# Reading a nanobody interface, substitution by substitution

Our target is a phospholipase/carboxylesterase from Brachymonas.

Here is its sequence: MTTQPGDAIPVTVPAPHDLITSWPEQPQQLFLLFHGAGQKPSDMLDMAQRLSRQFPQGVVACVAAPHAYDEGEGFQWYSHRGESDENRPERLLPARLELSATVRAWQRHTGLGPERTALLCFAQSATVALEAVAAEQDLAARLFAVAGRFDRLPEQMHQHTCIHWMHGKDDEVMPYQAAVEAGYRLRDLDADFSVDVFPETGHCVTEEMEQRIFHLLANHVPLRLWRQAMAEAGQPDTPPPSSLH

And here is the starting nanobody, numbered sequentially rather than by an antibody scheme: EVQLLESGGGLVQAGDSLRLSCAASGRTFSIKAMGWFRQAPGKEREFVAAIILNEDFTYYADSVKGRFTISRDNAKNTVYLQMNSLKPEDTAIYYCAALVPGGLIGGIISNFESYWGQGTQVTVSS

The two are predicted to dock like this:
Amino acid sequence: MTTQPGDAIPVTVPAPHDLITSWPEQPQQLFLLFHGAGQKPSDMLDMAQRLSRQFPQGVVACVAAPHAYDEGEGFQWYSHRGESDENRPERLLPARLELSATVRAWQRHTGLGPERTALLCFAQSATVALEAVAAEQDLAARLFAVAGRFDRLPEQMHQHTCIHWMHGKDDEVMPYQAAVEAGYRLRDLDADFSVDVFPETGHCVTEEMEQRIFHLLANHVPLRLWRQAMAEAGQPDTPPPSSLH
Amino acid sequence: EVQLLESGGGLVQAGDSLRLSCAASGRTFSIKAMGWFRQAPGKEREFVAAIILNEDFTYYADSVKGRFTISRDNAKNTVYLQMNSLKPEDTAIYYCAALVPGGLIGGIISNFESYWGQGTQVTVSS
Repeated sequence: MTTQPGDAIPVTVPAPHDLITSWPEQPQQLFLLFHGAGQKPSDMLDMAQRLSRQFPQGVVACVAAPHAYDEGEGFQWYSHRGESDENRPERLLPARLELSATVRAWQRHTGLGPERTALLCFAQSATVALEAVAAEQDLAARLFAVAGRFDRLPEQMHQHTCIHWMHGKDDEVMPYQAAVEAGYRLRDLDADFSVDVFPETGHCVTEEMEQRIFHLLANHVPLRLWRQAMAEAGQPDTPPPSSLH
Repeated sequence: EVQLLESGGGLVQAGDSLRLSCAASGRTFSIKAMGWFRQAPGKEREFVAAIILNEDFTYYADSVKGRFTISRDNAKNTVYLQMNSLKPEDTAIYYCAALVPGGLIGGIISNFESYWGQGTQVTVSS
């Protein structure tokens, strides 16, 4: 008996700074793009426009993080001012719940459920989204996490979300070794994931990363589809002879 | 890296039979499952049939059960879809997919790899 973590937080979408690049008449996919701390939805707009053209049956939205950035313009999920290993969990928990609630609000608003939802997240939002999908198996079908991290490596992971993690090898803001360490943990946990480290690449979303995201969206088969197909088909038609059980 | 090549599609009449082939190449020794999905015009891609290669367990969608048979030739890393008693509603592009363990290739760590083949058209006229 578990409640959905984001259901208790009221969120109305689209929020004032959200940008929608596509909403077809009969949408089949929901793409939510989340910018990094201190950025704005407009920082994701060029990628969102290209995504809208390649996937014309998708609703595509660039979502603003809910809080003003610490200094200057832009938005964030939580403040980095005075952040430490000791206080990060208390900052991340509200952020994770608020991101979940935001995703759920978009799903309600569009009528597109978790199985049709892909999250494309950069930096701080990738960290928050990684925590959210780890906590909720029914949040999204795919997470593209660029330059994120887990606060603490998970001890369990479900197979309902396919996690595609991309990280620049020369990232001086979020060192890539955290992504590699997470990759080995996720492998030990039998998760559906990939971790891809891009050489000569800093803290950014590159054209190469974008093209890989679009390639995976078009061509990759998540493990969930295999498991779902076999479950809906029921018992296999050619089981081993019962004398061998 | 496993590459998939579908073949055997074509135009047939209702009631006819057709056999699709999907040949796998590359790192084929580790394939865990192979299967067929199809996409009719204006519809989502749907499951048709799958085979678990180590145990030869087969699975079928209700809409094709009793009419379609998936089988394999282990020596050639090829699976077949024998489609009997074809109906106009079986008209679709048929995609092969394979499920393999992931690895450490080119700086990528993964646990599972699965990709669609290019697809082969099956058209059933009434």

Every structure and change in binding we discuss is a computed prediction, not a laboratory measurement.

## 1. G35R/Y59H

We begin with G35R/Y59H, which scores far below our baseline, the starting design. Originally, binder G35 in CDR1 just grazes target W226, while Y59 in CDR2 rests against target M230, A233 and P236. The mutant has no reliable pose. Arginine may be too bulky for a glycine's place, but we cannot separate the two substitutions.

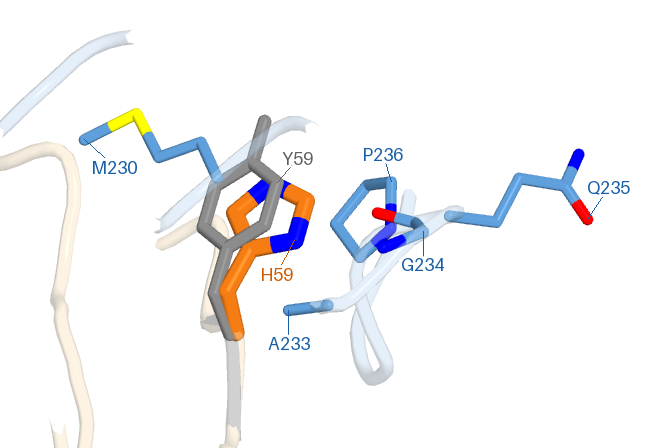
Y59H, laid onto the baseline pose, with the old side chain gray, the new one orange, and target residues including M230, A233 and P236 blue. In every panel, a dashed line is a polar contact in that particular model; the text counts only contacts that most of the models share.

## 2. G35Y/Y115K

G35Y/Y115K is predicted to impair binding severely. In the baseline, Y115 of the binder's CDR3 lies against target L216, N219 and H220. Here we trade that ring for a flexible, charged chain and add bulk near target W226. Either could be responsible, and the model gives us no dependable complex to inspect.

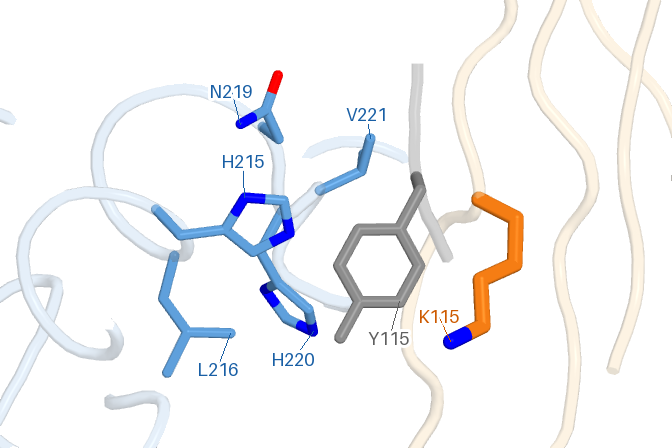
Y115K, laid onto the baseline pose, beside target L216, N219 and H220.

## 3. L104W/S114F

Next, L104W/S114F comes out far behind in the prediction. Binder L104 normally leans on target Y184, and S114 hydrogen-bonds to target W226 and the backbone of V221. Both side chains grow, and phenylalanine lacks serine's hydroxyl. Crowding is plausible, though the mutant's placement is too uncertain to show it.

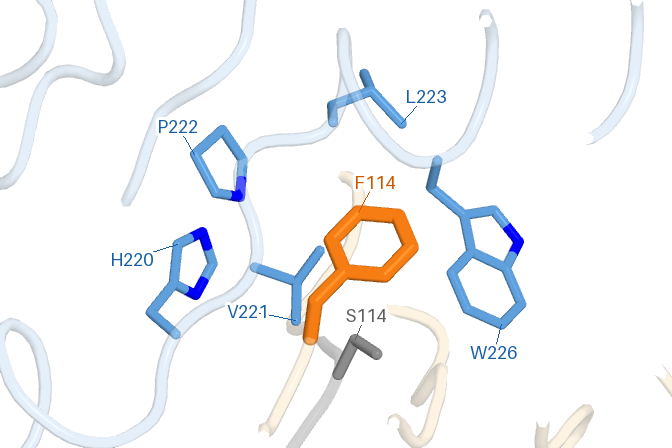
S114F with target V221, L223 and W226.

## 4. I109L

Now take I109L, which is predicted to improve binding. Leucine keeps the backbone hydrogen bond to target V195 and the contacts with Y184 and F193, but meets G183 instead of V180. Elsewhere, binder F112 gains target D192, and binder Y115 loses target L216. Moving the side chain's branch point outward probably suits this hydrophobic spot between helix and strand. We carry I109L forward as the baseline.

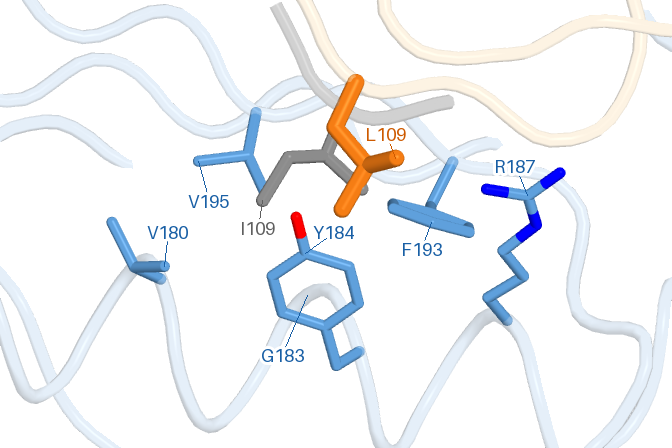
I109L among target V180, G183, Y184 and F193.

## 5. Y115T

Y115T scores below that new baseline. Tyrosine lies across target N219 and H220, whereas threonine hydrogen-bonds to the N219 backbone. Binder S114 gains a backbone hydrogen bond to target H220, and binder L99 loses target L223. Apparently the added polar contacts do not repay the lost packing.

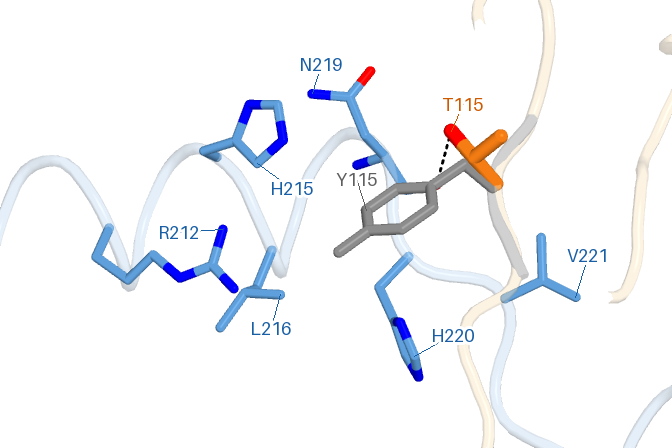
Y115T near target N219 and H220.

## 6. I52V/F112L

With I52V/F112L, the nanobody is much less likely to bind, by the model. Valine hardly reaches target M230, and leucine keeps target L223 but gives up A191 and D192. Binder N111 also loses its backbone pairing with target F193. Despite new contacts on target W226, trimming both side chains seems to loosen the fit, though we cannot apportion the cost.

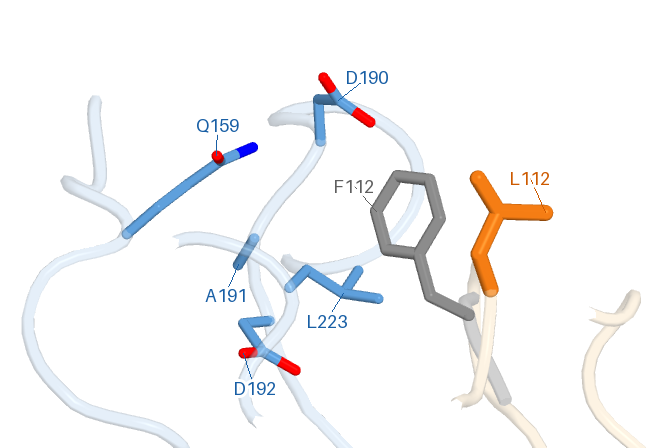
F112L beside target A191, D192 and L223.

## 7. G103S

G103S is predicted to diminish binding sharply. Neither glycine nor serine at this CDR3 position touches the target consistently, and the only gain is binder F57 against target T238, so the contacts do not explain the result. Perhaps the loop needs a backbone shape that glycine adopts more easily.

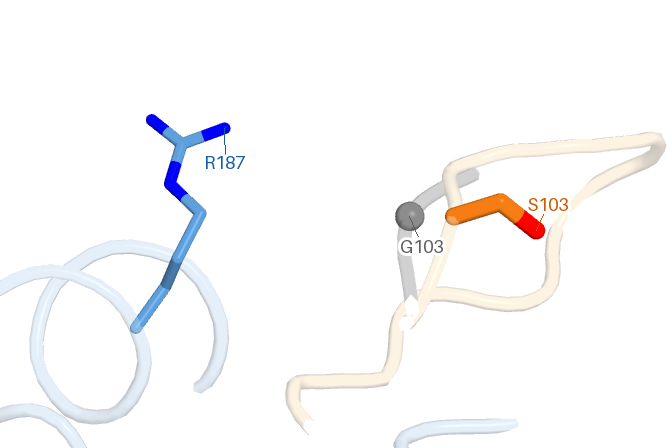
G103S, shown with target R187.

## 8. S110E

S110E falls far behind in the prediction. Binder S110 sits against target S194, on the strand that CDR3 pairs with, and with glutamate the model cannot settle on a pose. A longer, charged side chain may be hard to accommodate where the backbones run so close.

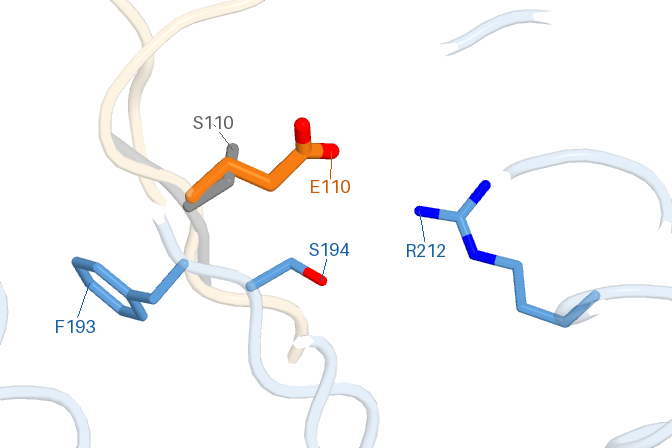
S110E near target F193, S194 and R212.

## 9. A50M/I108R

A50M/I108R scores below the baseline. Where alanine only brushes target W226, methionine contacts both W226 and M230, but binder I52 loses its hold on M230. Arginine keeps isoleucine's contact with target D196 and adds a salt bridge, yet it also approaches the positive target R212. Repulsion there, or the rearranged CDR2 packing, could outweigh the gains.

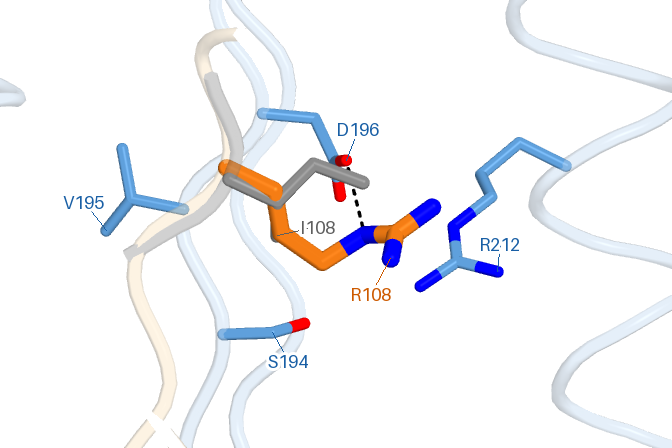
I108R with target D196 and R212.

## 10. F57S/S114T

F57S/S114T is predicted to boost binding greatly. At binder position 57, serine gives up phenylalanine's contacts with target P236 and P239 and only skims A233. Threonine at 114 stays against target V221 and hydrogen-bonds to its backbone, without serine's bond to W226.

Notice that the whole pose shifts. In the binder's framework, F37 now meets target V221, E44 leaves its salt bridge with target R116 for a backbone hydrogen bond with Q57, and F47 loses target A229. Releasing the prolines, adding threonine's methyl group, or both may favor this seating. We keep the pair, making our baseline F57S/I109L/S114T.

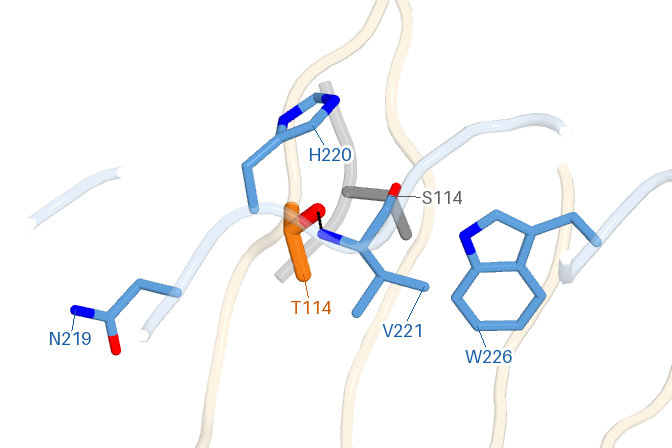
S114T beside target H220, V221 and W226.

## 11. M34V

M34V scores about level with this baseline. Either side chain at this CDR1 position makes only glancing contact with target W226, which may be why the swap matters little. Binder E44 loses its hydrogen bond to target Q57 at no evident cost. We stay with methionine.

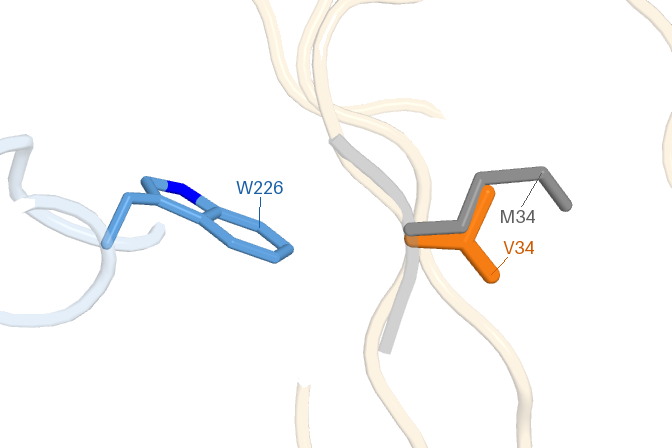
M34V near target W226.

## 12. G35I/Y59R

By the model, G35I/Y59R is far less likely to bind. Isoleucine presses against target W226 and A229, where glycine made little contact. Binder Y59, which now lies along target Q228, A229 and E232, becomes an arginine that hydrogen-bonds to the backbones of Q228, A231 and T238. Meanwhile, binder F47 loses target L225 and binder A50 loses target W226, suggesting that the new contacts displace useful ones.

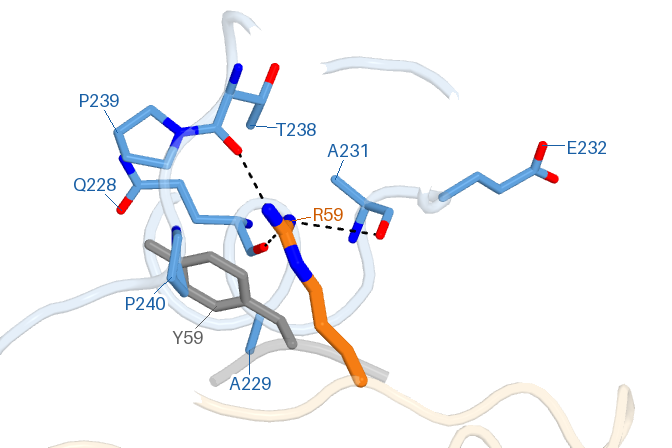
Y59R among target Q228, A229, A231 and T238.

## 13. Y59N

Y59N leaves predicted binding essentially unchanged. Asparagine touches the same target residues as tyrosine, Q228, A229 and E232, although binder L99 loses target L223. In this pose, that partly polar stretch of helix seems not to need an aromatic partner. The baseline stands.

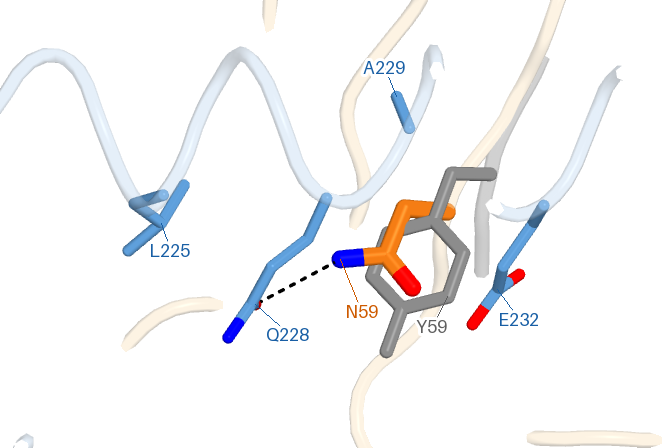
Y59N against target Q228, A229 and E232.

## 14. Y59R

Y59R alone comes out roughly even in the prediction, so we keep tyrosine. Arginine hydrogen-bonds to target Q228 and retains A229, while dropping E232. Now compare mutant 12: its large loss points to G35I, at least alongside R59, plausibly through crowding around target W226.

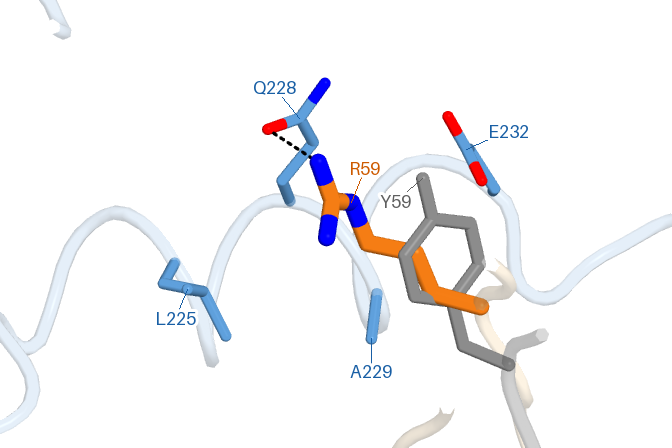
Y59R beside target Q228, A229 and E232.

## 15. N111D

N111D scores far below the baseline. Binder N111 nestles against target R187 and F193, pairs with the F193 backbone, and hydrogen-bonds to the backbones of R187 and A191. The mutant yields no trustworthy pose. Aspartate has nearly the same shape, but its negative side chain cannot donate hydrogen bonds to backbone carbonyls, a likely reason for the loss.

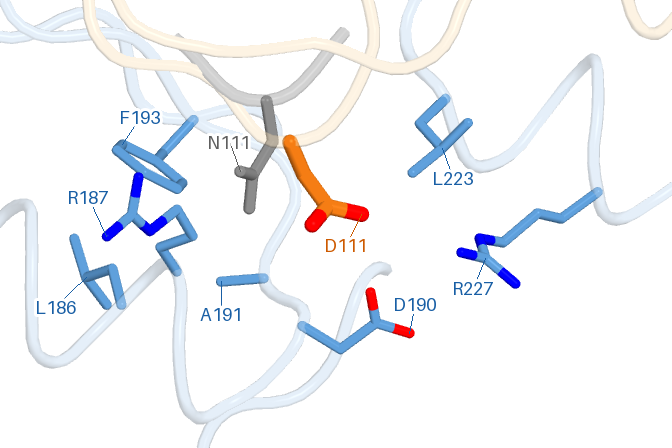
N111D among target R187, A191 and F193.

## 16. I52V/S110G

I52V/S110G is predicted to impair binding heavily. In the baseline, binder I52 contacts target A229 and M230, and binder S110 contacts target S194; the mutant cannot be placed with confidence. Valine shortens a hydrophobic contact, and glycine may make the paired stretch of CDR3 too flexible. Neither is tested alone, so the cause stays open.

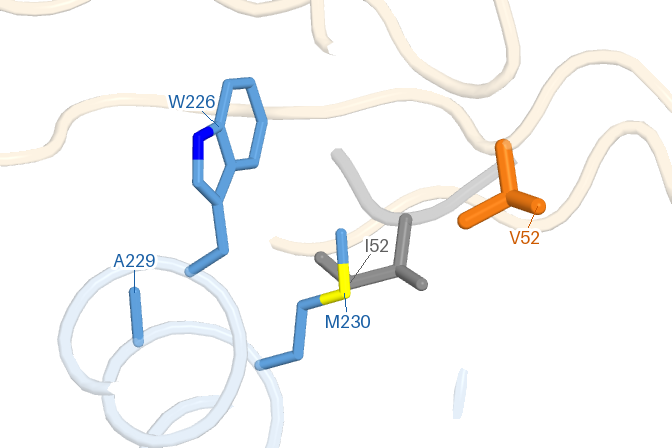
I52V near target W226, A229 and M230.

## What this target wants from a binder

Our best design is mutant 10, carrying F57S/I109L/S114T. It comes out far ahead of the start in the prediction, with a confidently modelled interface.

Here is its sequence: EVQLLESGGGLVQAGDSLRLSCAASGRTFSIKAMGWFRQAPGKEREFVAAIILNEDSTYYADSVKGRFTISRDNAKNTVYLQMNSLKPEDTAIYYCAALVPGGLIGGILSNFETYWGQGTQVTVSS

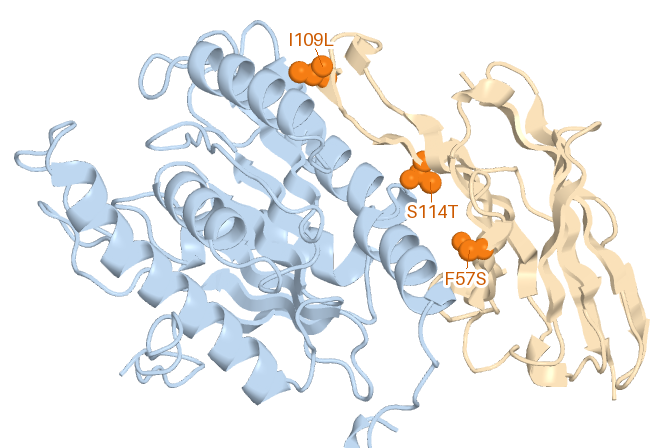
The whole final complex, with the target pale blue, the binder pale orange, and the side chains from F57S/I109L/S114T as orange spheres.

First, the predictions favor a CDR3 that pairs its backbone with the target strand from F193 to V195. Along the binder, they prefer leucine at 109 for hydrophobic fit, small serine over glutamate at 110, and a neutral hydrogen-bond donor, asparagine, at 111. Glycine is favored over serine at 103, even without steady contact.

Second, they favor hydrophobic cover for the target's V221 to M230 region, supplied by binder A33, F37, F47, A50, I52, L99, F112 and W116. Serine at binder 57 and threonine at 114 are supported as a pair, and tyrosine is preferred to threonine at 115. In the final pose, position 34 tolerates valine, and 59 tolerates asparagine or arginine.

As for what to avoid, the predictions disfavor acidic side chains at binder 110 and 111. Every mutant that enlarges G35 or trims I52 or F112 also falls far behind, though each carries a second substitution. And an added salt bridge or hydrogen bond is no guarantee: when you gain one, check which charges sit nearby and what packing you give up.